Editing a minibinder against a Sanguibacter acetyltransferase

A tryptophan, set in a helix among small alanine and glycine residues, is the landmark of this site on a GNAT family acetyltransferase from Sanguibacter. A 79-residue minibinder meets the site with its second and third helices. All structures and binding outcomes here are computed predictions, with no assay behind them.

Target: MSIEFVLLSEHPEHADVCAAWSFGLWGSQSSSTLARAVAKFTPHEDTDADDASLETVVAVKHGRAIGMASLWPSDLPDRPDLSPWMAAMFVHEEHRDLGLATRLGREVEDLARARGVGTLYLVTEHAELLYLKSGWRVVDRVTTVLGPAALMTKTL

Starting binder: NEKKEEVKKEIKKLIKILKDNKSEDAKFLYRILKEVLKAIENGDDEKVIKRFVRVAYSYLPYFPPEAPEFSIVFGEYLE

The two are predicted to dock like this:
Amino acid sequence: MSIEFVLLSEHPEHADVCAAWSFGLWGSQSSSTLARAVAKFTPHEDTDADDASLETVVAVKHGRAIGMASLWPSDLPDRPDLSPWMAAMFVHEEHRDLGLATRLGREVEDLARARGVGTLYLVTEHAELLYLKSGWRVVDRVTTVLGPAALMTKTL
Amino acid sequence: NEKKEEVKKEIKKLIKILKDNKSEDAKFLYRILKEVLKAIENGDDEKVIKRFVRVAYSYLPYFPPEAPEFSIVFGEYLE
């Protein structure tokens, strides 16, 4: 069975697992709640969240979500001047080291290009090398609630 | 409300069973259930709680035979 990439907007059955991954991985963020996580991955007409995901790509195998990556209008609170962001990158452990994160990233970059985006941003605590190999560049060193991180950009 | 208390009890039991399970699905289910338990104890919005319970419910078939009793309680709560 091959891995399929689907858009959450067309496959909303995966919204709850995306919210669960996001909250579970980043749940110590000061403003984060289950309700916020649900709102982030719910169609914007059904939520009050201004920062809801513009689109999320979900990797699916055997009918199960195994990874995601998102295009967000905002991420770092201290950098409201930067938009949009690749965010909420998650790959299930069984599928790590198989290039899935790179493939999800390309899907998000393509979605950004289709929206007319010329520059995309991300922040990462642990995956800097992965993104460097994918053509991203470090433009600052910052601290998030999870620790030291690289602020990275890519010209699309 | 009474189904909410039943699901809370089953969540606590399942958390204990999953605590030492090494599979990624068990670790994920464990994490989700701990967050659901916190949300129930905090009196969070039940509509939101049910969405996360539904995620956990979808993972129960991938565990050994003990799952049938948990599935019944979760299923009834979600109805």
């Amino acid at each position: 069975m091959s891995i399929e990439f689907v858009l959450l907007s067309e496959h909303p059955e995966h919204a709850d697992v995306c919210a669960a991954w996001s909250f579970g991985l980043w749940g110590s963020q000061s403003s984060s709640t289950l309700a916020r996580a649900v709102a982030k991955f719910t169609p914007h007409e059904d939520t009050d969240a201004d920062d809801a995901s513009l689109e999320t790509v979900v990797a699916v195998k055997h009918g199960r979500a195994i990874g995601m990556a998102s295009l967000w209008p905002s991420d770092l609170p201290d950098r409201p001047d930067l938009s949009p962001w690749m965010a909420a990158m998650f790959v299930h452990e069984e599928h790590r080291d198989l290039g899935l994160a790179t493939r999800l990233g390309r899907e998000v970059e393509d979605l950004a290009r289709a929206r007319g985006v010329g520059t995309l941003y991300l922040v990462t605590e642990h995956a800097e090398l992965l993104y460097l190999k994918s053509g991203w560049r470090v433009v600052d060193r910052v601290t998030t609630v999870l620790g030291p991180a690289a602020l990275m950009t890519k010209t699309l | 409300n009474e189904k909410k208390e039943e699901v809370k009890k089953e969540i606590k039991k399942l958390i204990k069973i999953l605590k030492d399970n090494k599979s990624e699905d068990a670790k994920f289910l464990y994490r989700i259930l701990k967050e659901v338990l916190k949300a129930i104890e905090n009196g969070d919005d039940e509509k939101v709680i049910k969405r996360f319970v539904r995620v956990a419910y979808s993972y129960l078939p991938y565990f050994p035979p003990e799952a049938p009793e948990f599935s019944i309680v979760f299923g009834e709560y979600l109805e």

Every edit is to the binder, and each step is compared with the parent sequence, meaning the best design so far.

Step 1 is A39M, at a helix 2 alanine that only grazes target L34. The predicted stability of the complex is essentially unchanged, so the parent stays. Methionine also just brushes L34, while contacts elsewhere are both gained and lost.

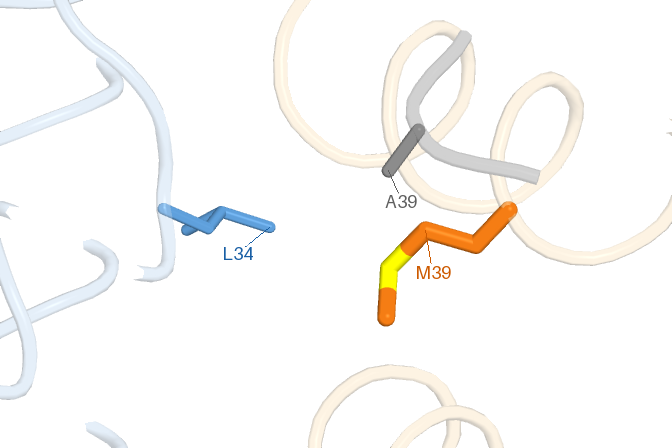
A39M beside target L34, with the old side chain in gray, the new one in orange and target residues in blue. Dashes in these pictures mark polar contacts in a single prediction; the discussion ignores those that don't recur across predictions.

Step 2 is R31K+R51M+Y62I. R31 rests on target G24, R51 forms a salt bridge with target D16 and touches V38, and Y62 hydrogen-bonds to target R64. The trio is predicted to destabilize the complex, and no reliable pose emerges. Methionine cannot keep the salt bridge, but any of the three edits could be responsible.

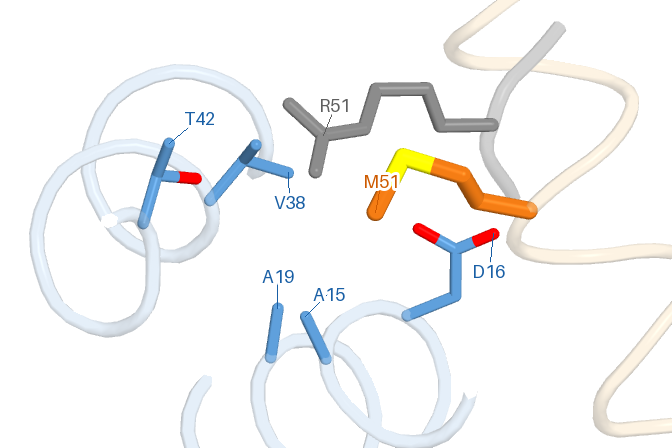
R51M with target D16, V38 and T42.

Step 3, I32L, alters the helix 2 residue lying against target A20. This is predicted to destabilize the complex and leaves the binder's placement uncertain. Leucine is the same size as isoleucine but branches farther from the backbone, so shape probably matters here.

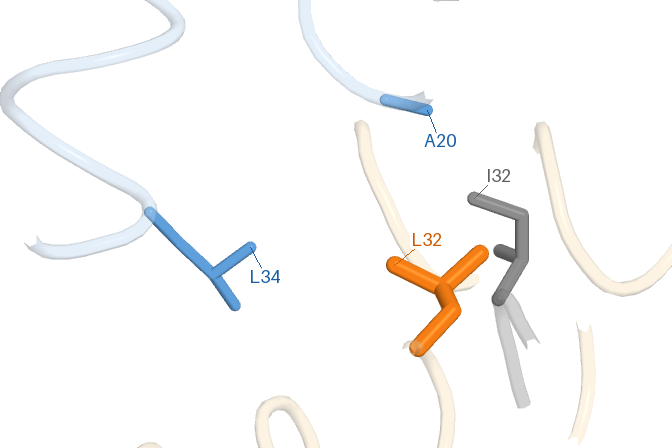
I32L near target A20 and L34.

In step 4, E35I replaces a glutamate that leans on target F23. The prediction is a less stable complex with no dependable pose. Despite the aromatic neighbor, a branched hydrophobic side chain seems a poor fit.

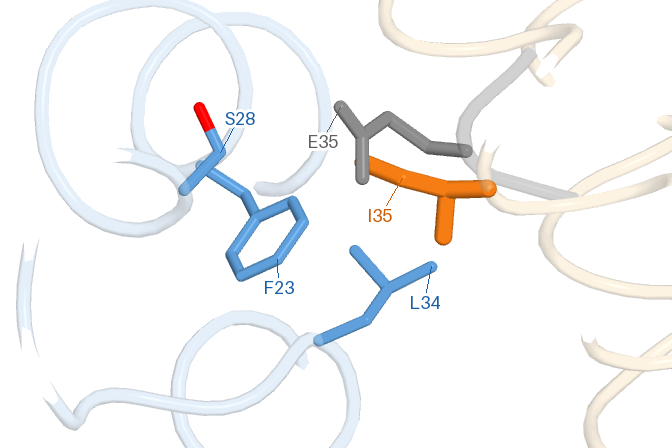
E35I among target F23, S28 and L34.

Step 5 combines K4T+R31F+V55A. K4 has no lasting target contact, R31 meets target G24, and V55 sits on target D16 and V17. Together they are predicted to destabilize the complex. Alanine may leave a gap, but with three edits and an unresolved pose, that is a guess.

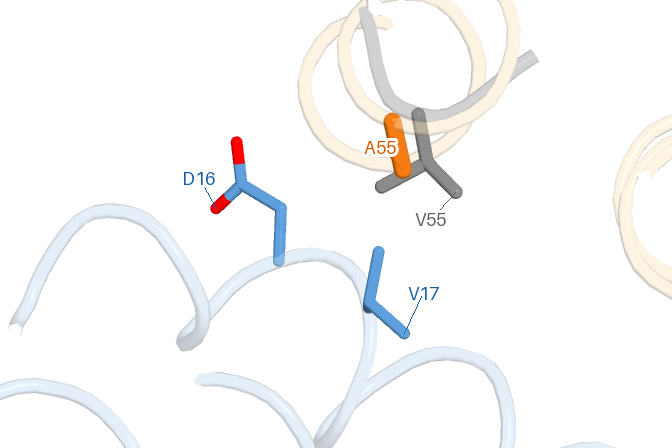
V55A opposite target D16 and V17.

Step 6 is F28W+E35K+F52M. F28 covers target A20 and the landmark W21, E35 touches target F23, and F52 spans target A19, A20, L34 and V38. Strong destabilization is predicted, with no trustworthy pose. Two central packing residues and a charge change at once, so their effects cannot be separated.

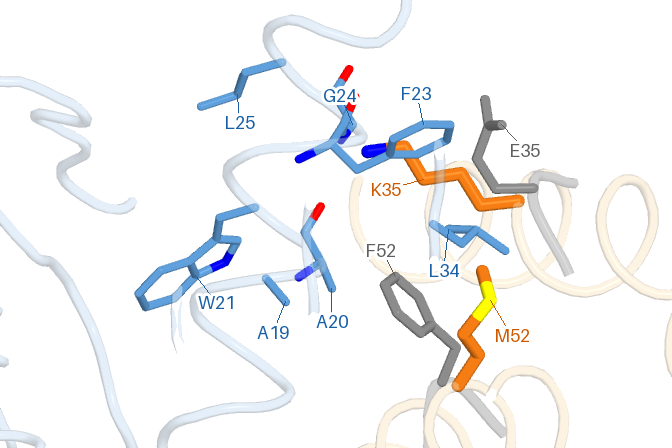
F52M and E35K laid onto the parent's pose, with target A19, A20, F23 and L34.

Step 7, I32V, returns to the isoleucine over target A20. The edit is predicted to stabilize the complex greatly and enters the parent sequence. Valine keeps the A20 contact, while binder F28 gains target G24, binder E35 gains target L34, and binder E24 forms a salt bridge with target R96. Given the leucine result, the likely explanation is that space is tight and a shorter branched side chain lets the helix settle.

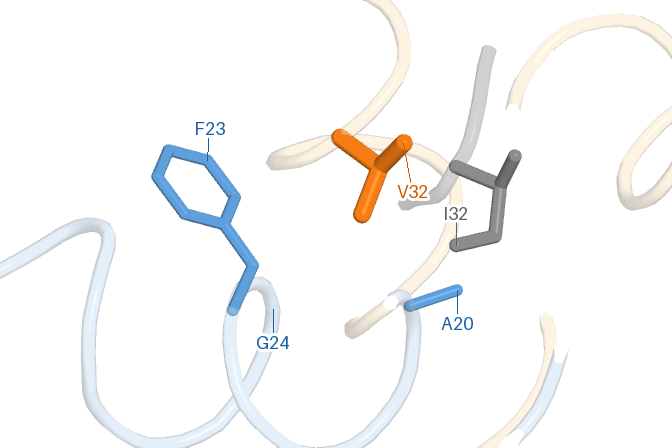
I32V with target A20, F23 and G24.

Step 8 is E35D+S58A+Y59Q. E35 now touches target F23 and L34, S58 has no steady partner, and Y59 lies on target V17. These edits are predicted to stabilize the complex, and all three are carried forward. The binder shifts: D35 keeps both contacts and hydrogen-bonds to the backbone of target L34, A58 meets target D16, and Q59 meets target A20. Binder R54 also reaches D16. Smaller side chains may allow a closer fit, though no single edit can be credited.

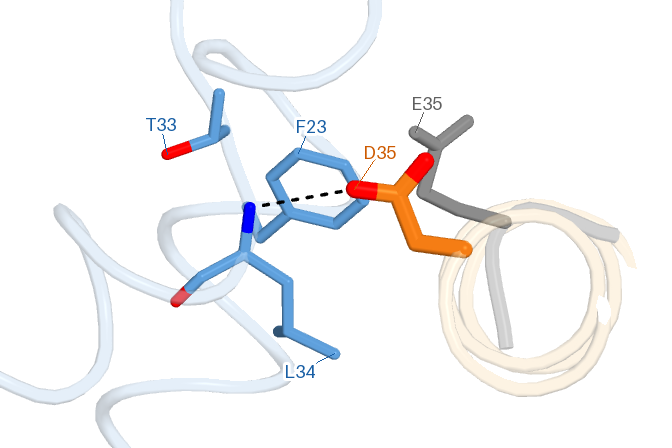
E35D next to target F23, T33 and L34.

Step 9, D35K, changes the aspartate bonded to the backbone of target L34. The complex is predicted to be far less stable, and the pose becomes unreliable. Aspartate presumably accepts a hydrogen bond from a backbone NH, which lysine's long, positive side chain cannot do.

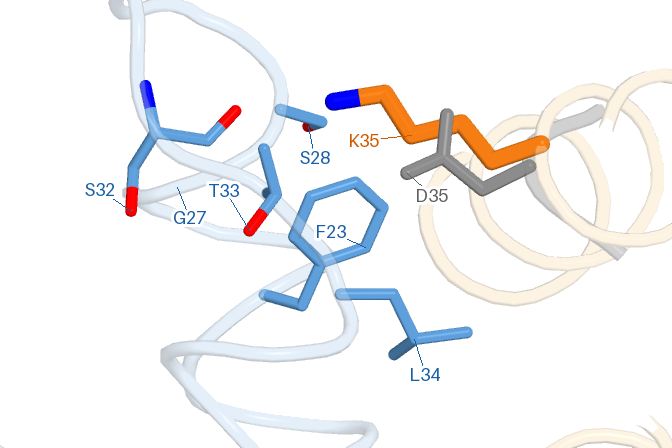
D35K laid onto the parent's pose, near target F23, T33 and L34.

Step 10 is R54E, at the helix 3 arginine resting against target D16. It is predicted to destabilize the complex severely, with no clear docking position. Repulsion between the two carboxylates is the likely cause.

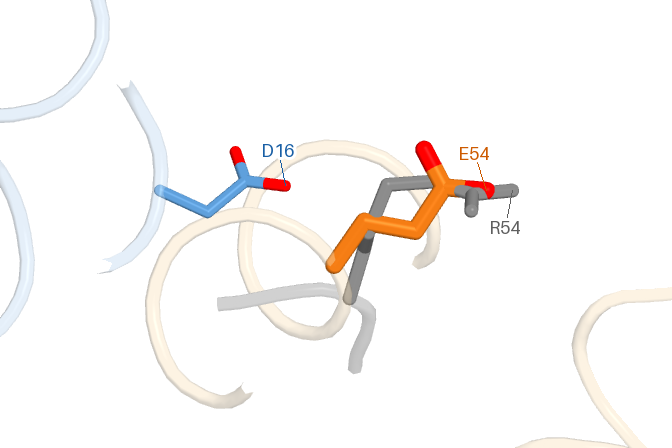
R54E laid onto the parent's pose, facing target D16.

In step 11, E24N replaces a glutamate that pairs with target R96 but also lies near the like-charged target E93. A large loss of stability is predicted. N24 makes only a backbone hydrogen bond to E93, which suggests that the salt bridge is worth more than relief from the neighboring acid.

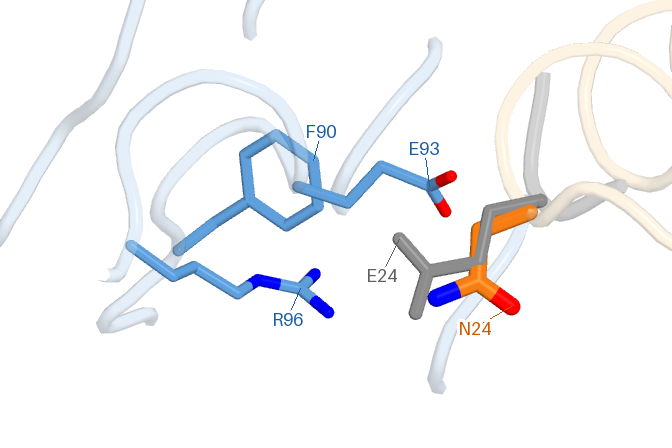
E24N with target F90, E93 and R96.

Step 12 is V36M+R51L+A58F. V36 skims target L34, R51 pairs with target D16 and touches V38, and A58 also sits against D16. The combination is predicted to destabilize the complex greatly and gives no credible pose. The lost charge pair and the added bulk are both plausible causes.

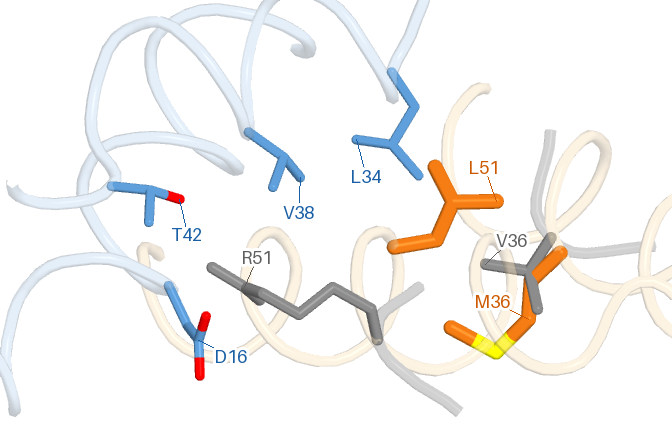
R51L and V36M laid onto the parent's pose, with target D16, L34, V38 and T42.

Step 13 is E24D+P61L+Y62V. E24 pairs with target R96, and P61 is at the fringe of target R64. Y62 nestles among target V17, W21, R64 and H92 and hydrogen-bonds to the backbone of A65. The predicted result is a much less stable complex. D24 retains the salt bridge and L61 gains a backbone hydrogen bond to R64, but V62 touches only H92. Losing the tyrosine's ring and hydroxyl is the likeliest cause, though it is not tested alone.

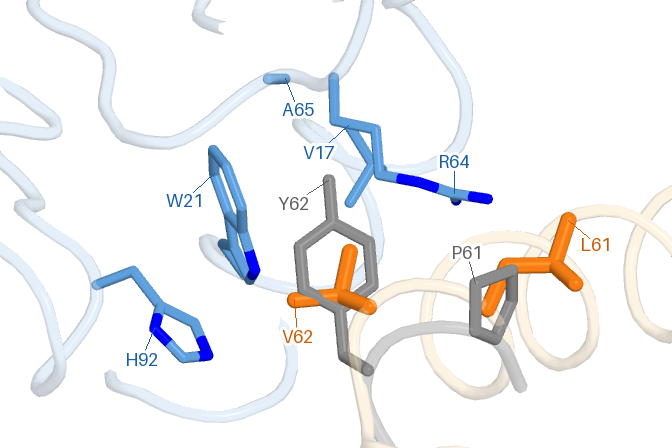
Y62V and P61L around target V17, W21, R64, A65 and H92.

Step 14 joins F28L+R51L+R54H. F28 now lies across target W21, G24, L25 and F90, and both arginines contact target D16. Heavy destabilization is predicted, and the pose is uncertain. D16 loses both positive partners, which may be explanation enough, so little can be concluded about leucine at 28.

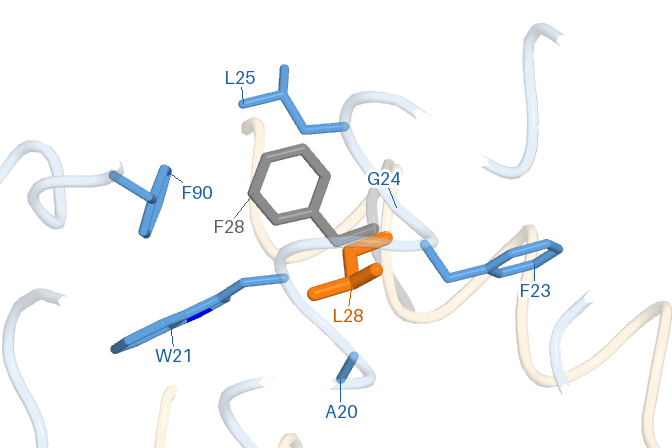
F28L laid onto the parent's pose, over target W21, G24, L25 and F90.

Step 15, A58L, enlarges the alanine against target D16. On its own, this is predicted to destabilize the complex sharply, and the binder has no well-defined placement. There is probably too little room for leucine.

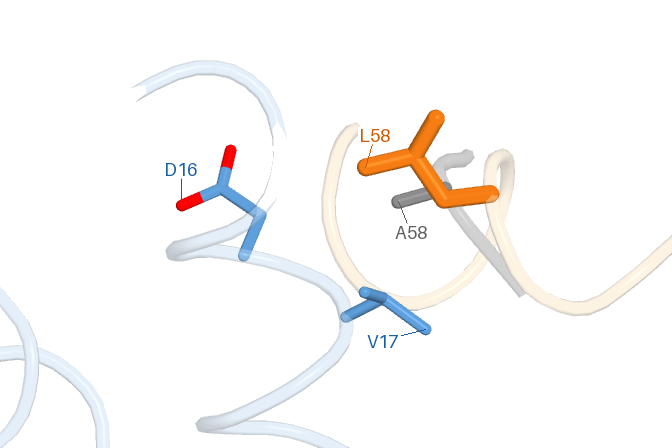
A58L beside target D16 and V17.

Step 16 is F28I, at the ring covering target W21, G24, L25 and F90. The swap is predicted to stabilize the complex and joins the parent sequence. Isoleucine gives up F90, gains A20 and keeps the rest. Binder E24 now packs against target L25 and F90, and binder R31 reaches target Q29. A compact hydrophobic group apparently fills this patch while letting its neighbors approach.

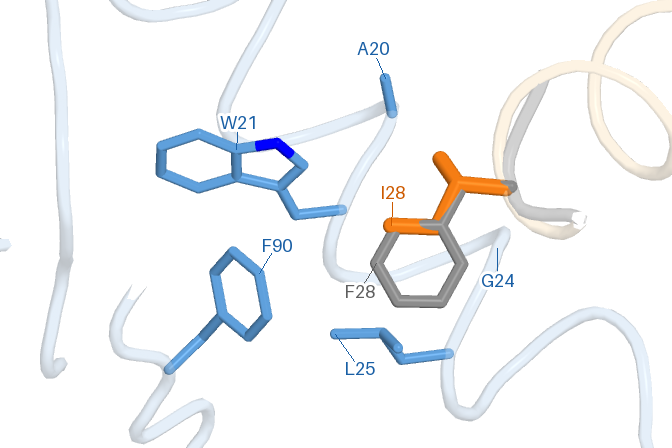
I28 in place of F28, with target A20, W21, G24, L25 and F90.

Step 17 is I28N+D35A+R54E. I28 covers target A20, W21, G24 and L25, D35 bonds to the backbone of target L34, and R54 by now forms a salt bridge with target D16. This set is predicted to destabilize the complex greatly. N28 contacts only G24, hydrogen-bonding to its backbone, A35 keeps its packing but loses the hydrogen bond, and E54 has no steady contact. All three may contribute, and the charge reversal is already unfavorable alone in step 10.

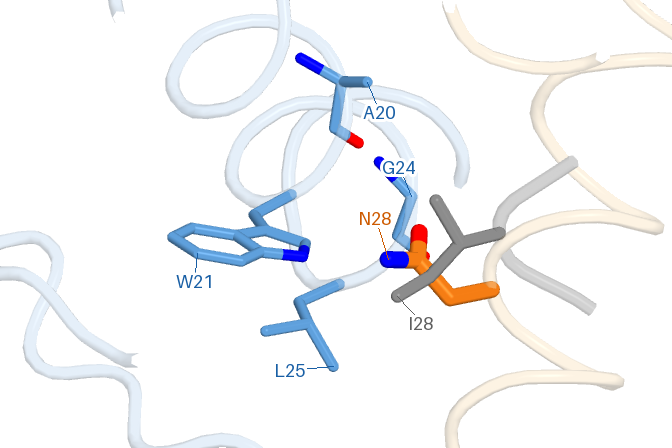
I28N against target A20, W21, G24 and L25.

The best design overall comes from step 16 and carries F28I+I32V+E35D+S58A+Y59Q. It is predicted to form a far more stable complex than the starting binder, with a confidently modelled interface.

Final binder: NEKKEEVKKEIKKLIKILKDNKSEDAKILYRVLKDVLKAIENGDDEKVIKRFVRVAYAQLPYFPPEAPEFSIVFGEYLE

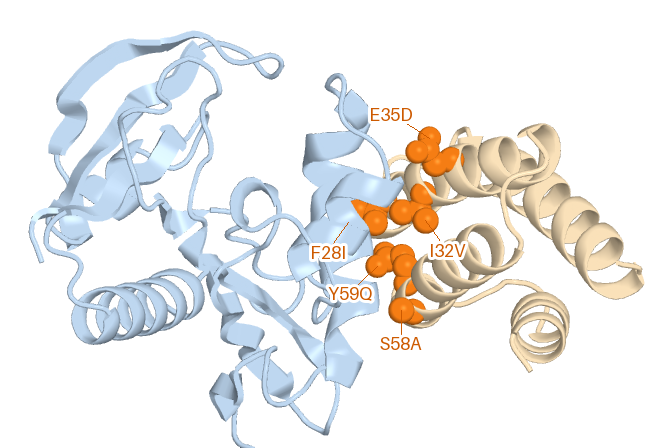
The final complex, with the target in pale blue, the binder in pale orange and side chains that differ from the start as orange spheres.

For this target, the predictions favor compact hydrophobic side chains against the helix bearing A20 and W21: isoleucine at binder position 28, valine at 32 and alanine at 58. Binder V55 and F52 extend that packing toward target L34. Around this core, they favor aspartate at 35 for the backbone of target L34, an acid at 24 for target R96, and arginines at 51 and 54 for target D16. Binder Y62 packs beside target W21 and bonds to the backbone of A65, while Q59 hydrogen-bonds to W21 itself. The evidence for 51, 52, 55, 59 and 62 rests only on contacts and combined edits. The clearest things to avoid are leucine at 32 or 58, isoleucine or lysine at 35, an acid at 54, and loss of the charge at 24.